# Nanobody substitutions against a grass BTB domain-containing protein

The target was a BTB domain-containing protein from Poaceae.

Target sequence: MARSLSPASSPSAATAGASDEKVKVQAKSDFQISYTGQVDEPPWLGDLLESEKGADVVFEVGGQTLAAHRCVLAARSPVFKAELYGLMKEGGTAAGAVHIEDIEPRVFKVLLRFMYTDSLPEMEEEDVMCQHLLVAADRYNLERLKLICEEKLCRHISVGTVWNILPLADQHHCDGLKKACFDFLGSLANLSAVVASDGFKHLCRSCPSLMEELVVTLALPGSHA

Starting nanobody, numbered sequentially like the target: EVQLVESGGGLVQPGGSLRLSCAASGFIFVLYSFSWVRQAPGKGLEWVSYISSLGTETNYADSVKGRFTISRDNSKNTLYLQMNSLRAEDTASYYCARHRRGSRAIDVWGQGTLVTVSS

Modelled complex:
Amino acid sequence: MARSLSPASSPSAATAGASDEKVKVQAKSDFQISYTGQVDEPPWLGDLLESEKGADVVFEVGGQTLAAHRCVLAARSPVFKAELYGLMKEGGTAAGAVHIEDIEPRVFKVLLRFMYTDSLPEMEEEDVMCQHLLVAADRYNLERLKLICEEKLCRHISVGTVWNILPLADQHHCDGLKKACFDFLGSLANLSAVVASDGFKHLCRSCPSLMEELVVTLALPGSHA
Amino acid sequence: EVQLVESGGGLVQPGGSLRLSCAASGFIFVLYSFSWVRQAPGKGLEWVSYISSLGTETNYADSVKGRFTISRDNSKNTLYLQMNSLRAEDTASYYCARHRRGSRAIDVWGQGTLVTVSS
Repeated sequence: MARSLSPASSPSAATAGASDEKVKVQAKSDFQISYTGQVDEPPWLGDLLESEKGADVVFEVGGQTLAAHRCVLAARSPVFKAELYGLMKEGGTAAGAVHIEDIEPRVFKVLLRFMYTDSLPEMEEEDVMCQHLLVAADRYNLERLKLICEEKLCRHISVGTVWNILPLADQHHCDGLKKACFDFLGSLANLSAVVASDGFKHLCRSCPSLMEELVVTLALPGSHA
Repeated sequence: EVQLVESGGGLVQPGGSLRLSCAASGFIFVLYSFSWVRQAPGKGLEWVSYISSLGTETNYADSVKGRFTISRDNSKNTLYLQMNSLRAEDTASYYCARHRRGSRAIDVWGQGTLVTVSS
């Protein structure tokens, strides 16, 4: 039997350009499955988020408020499960909104939608956005989102990005992304391009153990051979 | 060591232009938002401009709207302030300031660069 769905706010600006979204909510539609009466389709949890119907928690993020459903968040994130069900003052009603610190509101909106839909929208500034999402996914223990962000960031490694991506990968224990950064820097052309940059000198000063690891990695070409 | 280092200040005539730079180091630049803050001689601090970590939101004090442009270059870990149509009242020390993530609070300051606008 179909479960009712209510989407919440968070569509991209391009999506928001569509007028009157209520007609599209009926796309609860359609596809689907079973017996008995004339049934429309399985409910879509994105619609639940957008409509805010049944919302029982309110977040405050960078001066904006976002409504959500505790049961969905707790099902997707062990951190939200502990915060929303393990702490009575986090009820979001008597004590006011649950405050989210250190996350941009636009990033938190995408994070929420991912928890409801298991998908990421098309994102502007994908290289920067994925770095923010990776940090947020790590914070809320959203392992699948973290892996998706790692895979996307591997495709964004370049001379202009590597000095932001590499420290991020190290800090958040992203071994595959870190290895991809080291492989990128193992090319003489790429290494030459980045060594003259202020980012390289700064990284040598700021993250000496990471730089030692890089040097060891580069000094052992084919160490497995 | 977290560090912000401003450059590009100097003496300029009214109506002139300058571009300030702020080189950032010791942290993951793309995760942070920034402001420019200025202090005229003998005066308090005045917020000038803001840019978000995603680079999609900028704000300006009314006194500089239309003349100043904040920008960032994530490939160089550098923040910029383009100052056009400079006036004598723009004379100040200009500070690059990093916001704590998701907050209006500033947690790192640069040492400042002096801009003097006079004939």

All structures and binding effects described here were predicted, and none were measured.

## CDR1 and the target helices

The first mutant carried Val30→Thr in the binder's CDR1, where valine rested against target Gln131 and Asn164 and made a backbone hydrogen bond to His132. Computed binding went up, and this became the parent, the design on which further substitutions were made. Thr30 kept the backbone bond and the Asn164 contact, touched target Val128 and hydrogen bonded to Gln131. Threonine is shaped much like valine, so its hydroxyl probably added a polar partner without disturbing the fit.

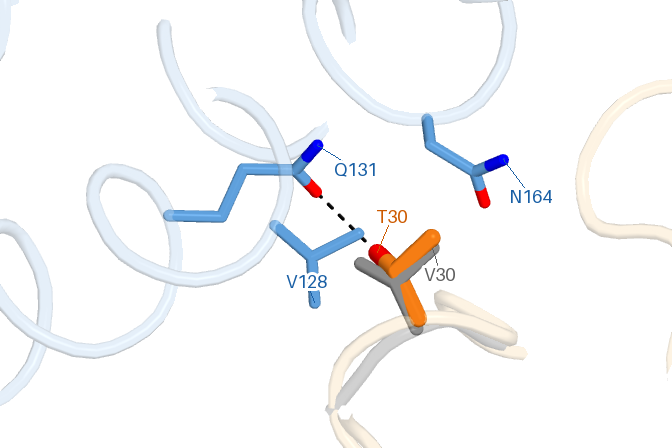
Val30→Thr beside target Val128, Gln131 and Asn164, with the old side chain gray, the new one orange and target residues blue. These views use one predicted model apiece and draw its polar contacts as dashes; the text counts only contacts that most of the models share.

The next mutant combined Ile28→Thr with Thr30→Ile. Binder Ile28 had lain against target Asn164, Pro167 and Leu168, while Thr30 held the bond to Gln131. By the model, the pair was far less likely to bind. No reliable pose emerged. Losing the hydroxyl at 30 may have mattered, but this mutant could not separate the two effects.

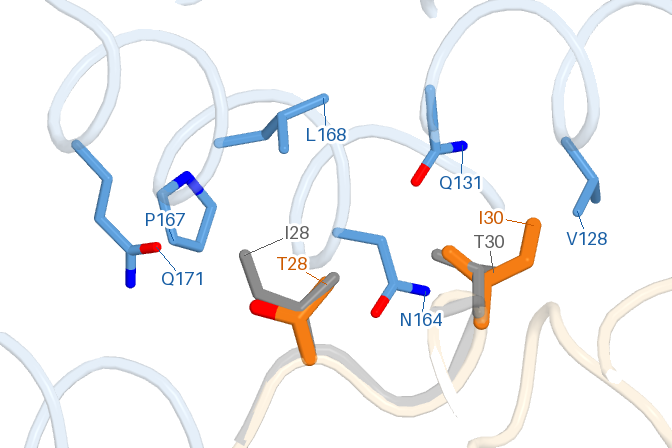
Ile28→Thr and Thr30→Ile laid onto the parent's pose, near target Gln131, Asn164, Pro167 and Leu168.

Ile28→Thr was also paired with Arg101→Phe in CDR3, where the arginine touched target Asp102 and their backbones shared a hydrogen bond. This mutant was far inferior by the score. It could not be placed on the target with confidence, so no contacts were available to explain the drop.

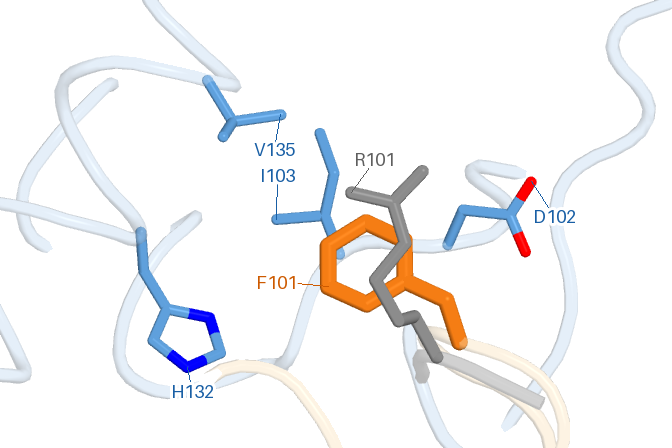
Arg101→Phe overlaid on the parent's pose, with target Asp102, Ile103, His132 and Val135.

## The patch around target Val128

Leu54→Phe changed a CDR2 residue that sat against target Arg106, Val128 and Met129. The model judged this mutant more likely to bind, and it became the parent. The ring kept those partners and also reached target Val107, Glu125 and His132. The pose shifted, bringing binder Thr56 against Glu125 and taking Thr30 off Val128. The larger aromatic side chain probably covered this partly hydrophobic patch more completely.

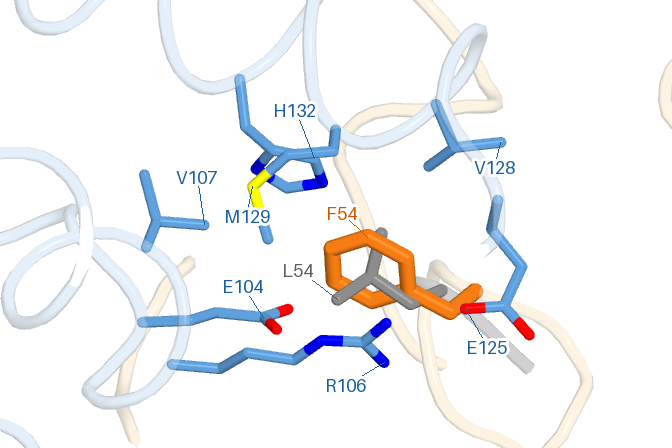
Leu54→Phe among target Arg106, Val107, Glu125, Val128, Met129 and His132.

Thr30→Lys replaced the binder threonine that bonded to target Gln131 and touched Asn164. Computed binding fell sharply. In a different pose, Lys30 formed a salt bridge with target Glu125 and touched Val128, keeping the backbone bond to His132. The new charge pair apparently could not make up for leaving Gln131 and Asn164, which a short side chain suited better.

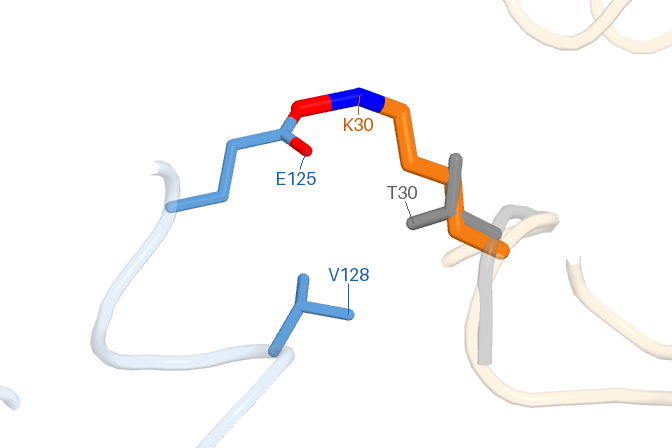
Thr30→Lys with target Glu125 and Val128, the parent laid onto the new pose.

## CDR2, CDR3 and the target stretch from Asp102 to Arg106

Asn59→Val and Arg101→Asn came together. Binder Asn59, in CDR2, had no stable target contact, whereas Arg101 paired its backbone with target Asp102. The mutant was much less likely to bind, by the model. Val59 found no partner, and Asn101 still touched Asp102 but lacked the backbone bond. That loss was a plausible cause, although an effect of Val59 could not be excluded.

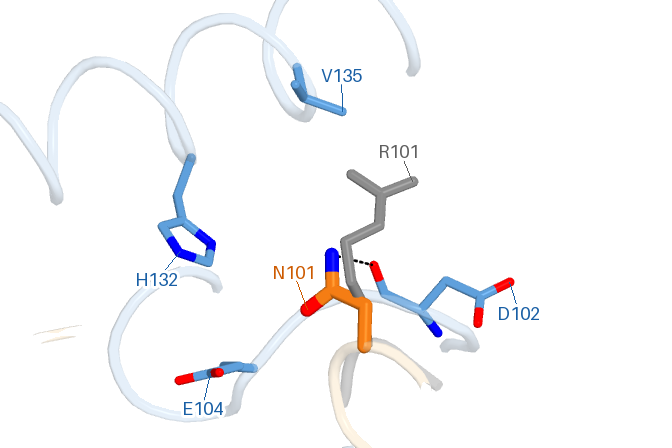
Arg101→Asn near target Asp102, Glu104, His132 and Val135.

Ser52→Asp in CDR2 and Ala105→Glu in CDR3 changed two residues that had no consistent contact with the target. The mutant was superior by the score, and both substitutions passed into the parent. Asp52 formed a salt bridge with target Arg106, which also gained a hydrogen bond from binder Thr56, while Glu105 stayed unengaged. The contacts suggested charge pairing at 52, though the double mutant could not establish it.

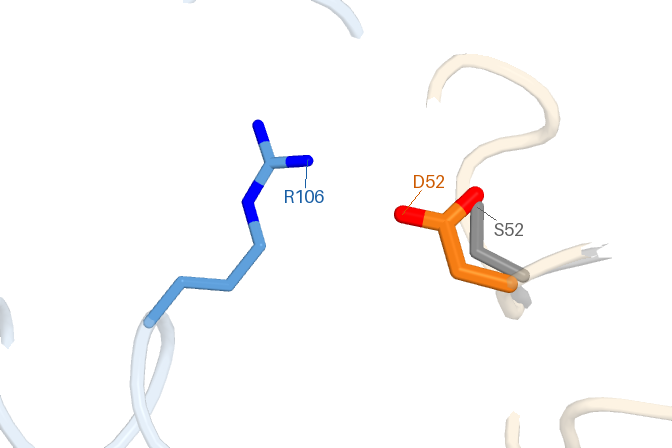
Ser52→Asp next to target Arg106.

Arg104→Lys altered a CDR3 residue with no lasting target contact. Computed binding was essentially unchanged, and the parent kept its arginine. Lysine found no partner either, so exchanging one positive side chain for another probably made little difference here.

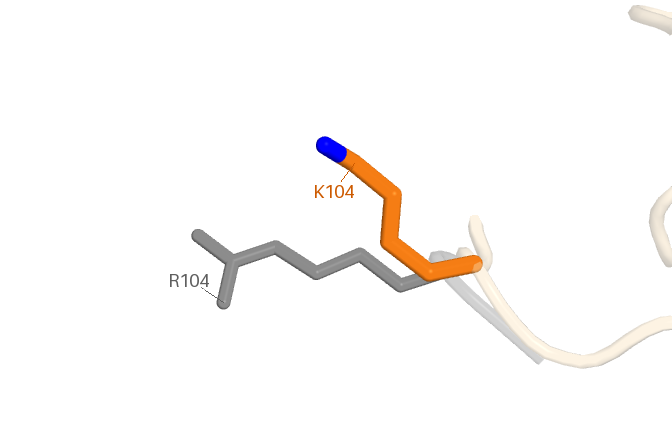
Arg104→Lys, with no target residue close enough to draw.

Ser53→Leu was combined with Arg100→Phe. Binder Ser53 had hydrogen bonded to target His132, while Arg100 only grazed target Asp102. Computed binding went down steeply, and the model settled on no dependable pose. Leucine's side chain cannot make serine's bond and may have crowded the site, but the contribution of Phe100 remained unknown.

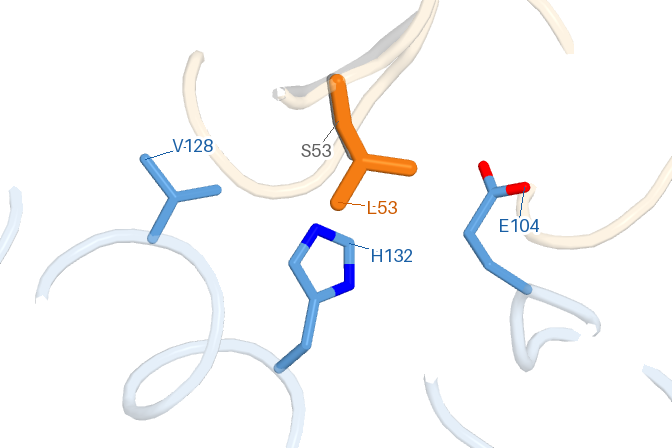
Ser53→Leu placed on the parent's pose, beside target Glu104, Val128 and His132.

## CDR1's hydrophobic contacts and the Arg106 site

Another mutant carried Leu31→Phe and Asp52→Asn. Binder Leu31 had nestled against target Gln131, His132 and Val135, and Asp52 had paired with Arg106. It was far inferior by the score. Phe31 additionally reached target Leu168, and a few contacts appeared elsewhere, but Asn52 lost the salt bridge. Binder Ile28 also left Pro167, and the hydrogen bonds from binder Phe29 to Asn164 and Ser53 to His132 disappeared. Both the missing charge and displacement by the bulkier ring could have contributed.

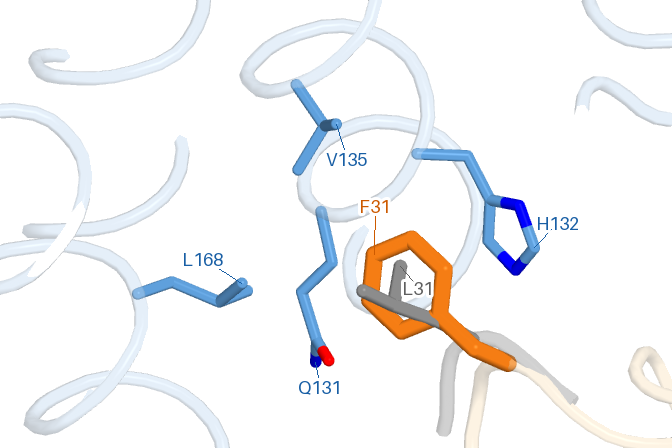
Leu31→Phe with target Gln131, His132, Val135 and Leu168.

Ile28→Thr then appeared alone, at the binder position that leaned on target Asn164, Pro167 and Leu168. By the model, it was about as likely to bind as the parent, which retained Ile28. Thr28 only brushed the target, Thr30 lost its backbone bond to His132, and Leu31 left Val135, so the contacts did not explain the tolerance. The result hinted that Thr30→Ile and Arg101→Phe had driven the earlier drops, although those mutants had a different parent.

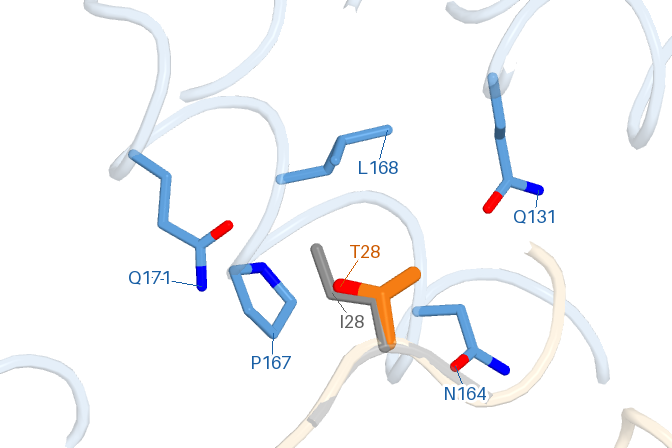
Ile28→Thr near target Gln131, Asn164, Pro167, Leu168 and Gln171.

Asp52→Thr changed only the binder's salt bridge partner for target Arg106. Computed binding went down. Thr52 made no stable contact, and binder Thr56 lost its hold on both Arg106 and Glu125. Since serine, asparagine and threonine all failed to engage Arg106, the negative charge was probably what mattered at 52.

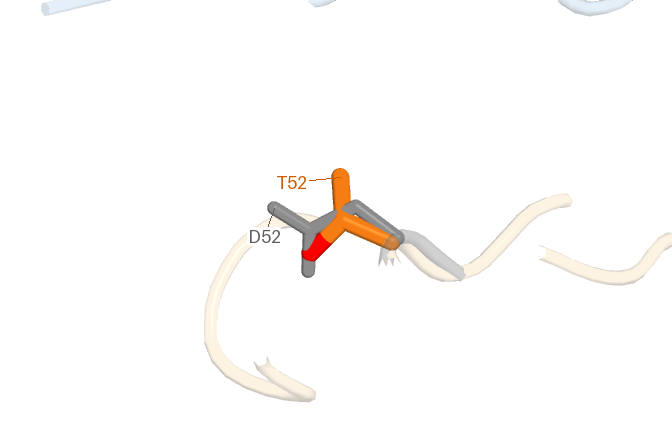
Asp52→Thr with the parent laid onto the new pose and no target residue near enough to draw.

## Loop glycines and the Val128 patch

Gly102→Phe added a ring in CDR3, where glycine lightly touched target Gly62, Ile103 and Glu104. The mutant was inferior by the score. Phe102 lay against target Ile103, Glu104 and Pro105, but binder Arg101 traded its backbone pairing with target Asp102 for a different hydrogen bond to that residue's backbone. Glycine's flexibility may have allowed the loop shape needed for the original pairing.

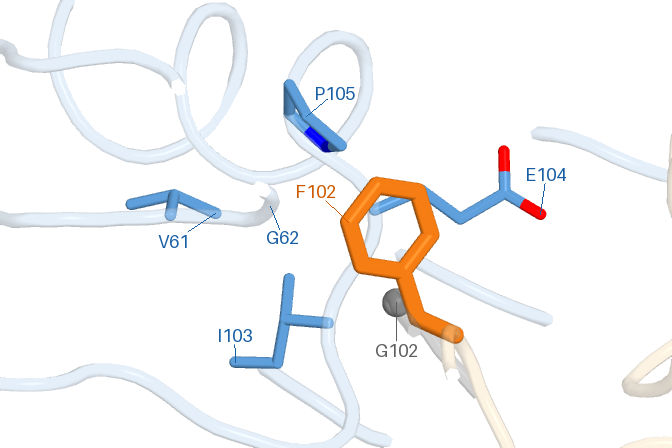
Gly102→Phe beside target Val61, Gly62, Ile103, Glu104 and Pro105.

Gly26→Glu in CDR1 came with Phe54→Asn. Binder Gly26 had made a backbone hydrogen bond to target Ser206, and Phe54 had covered target Arg106, Val107, Val128, Met129 and His132. The model found this mutant far less likely to bind and gave no trustworthy pose. A small polar residue seemed a poor replacement for the ring, but the glycine substitution may also have hurt.

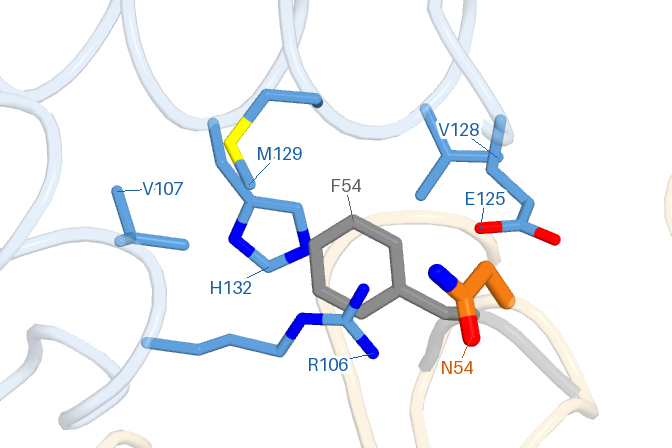
Phe54→Asn superposed on the parent's pose, with target Arg106, Val107, Val128, Met129 and His132.

## The whole interface

The best design carried Val30→Thr, Ser52→Asp, Leu54→Phe and Ala105→Glu, and its computed binding was far above that of the starting nanobody.

Final sequence: EVQLVESGGGLVQPGGSLRLSCAASGFIFTLYSFSWVRQAPGKGLEWVSYIDSFGTETNYADSVKGRFTISRDNSKNTLYLQMNSLRAEDTASYYCARHRRGSREIDVWGQGTLVTVSS

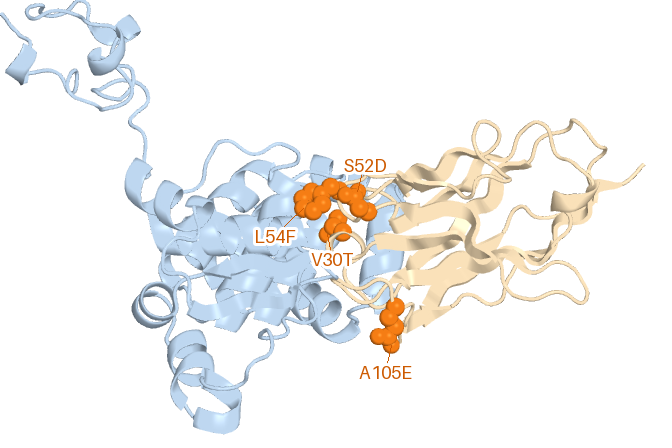
The final complex, with the target pale blue, the binder pale orange and side chains that differ from the start as orange spheres.

The predictions favored a small hydroxyl-bearing side chain at binder position 30 for target Gln131, an acidic one at 52 for Arg106, and an aromatic one at 54 for the patch around Val107, Val128 and Met129. They also favored keeping binder Gly102 beside Arg101, whose backbone paired with target Asp102. Binder Gly26, Leu31, Ser53 and Arg101 looked worth retaining, though they were changed only in double mutants. Framework residues 74 to 77 added contacts that were never varied, while position 28 tolerated threonine and 104 tolerated lysine.

The substitutions to avoid, by the model, were lysine at 30, a neutral residue at 52 and a bulky ring at 102. New contacts tended not to help when they came at the cost of established hydrogen bonds.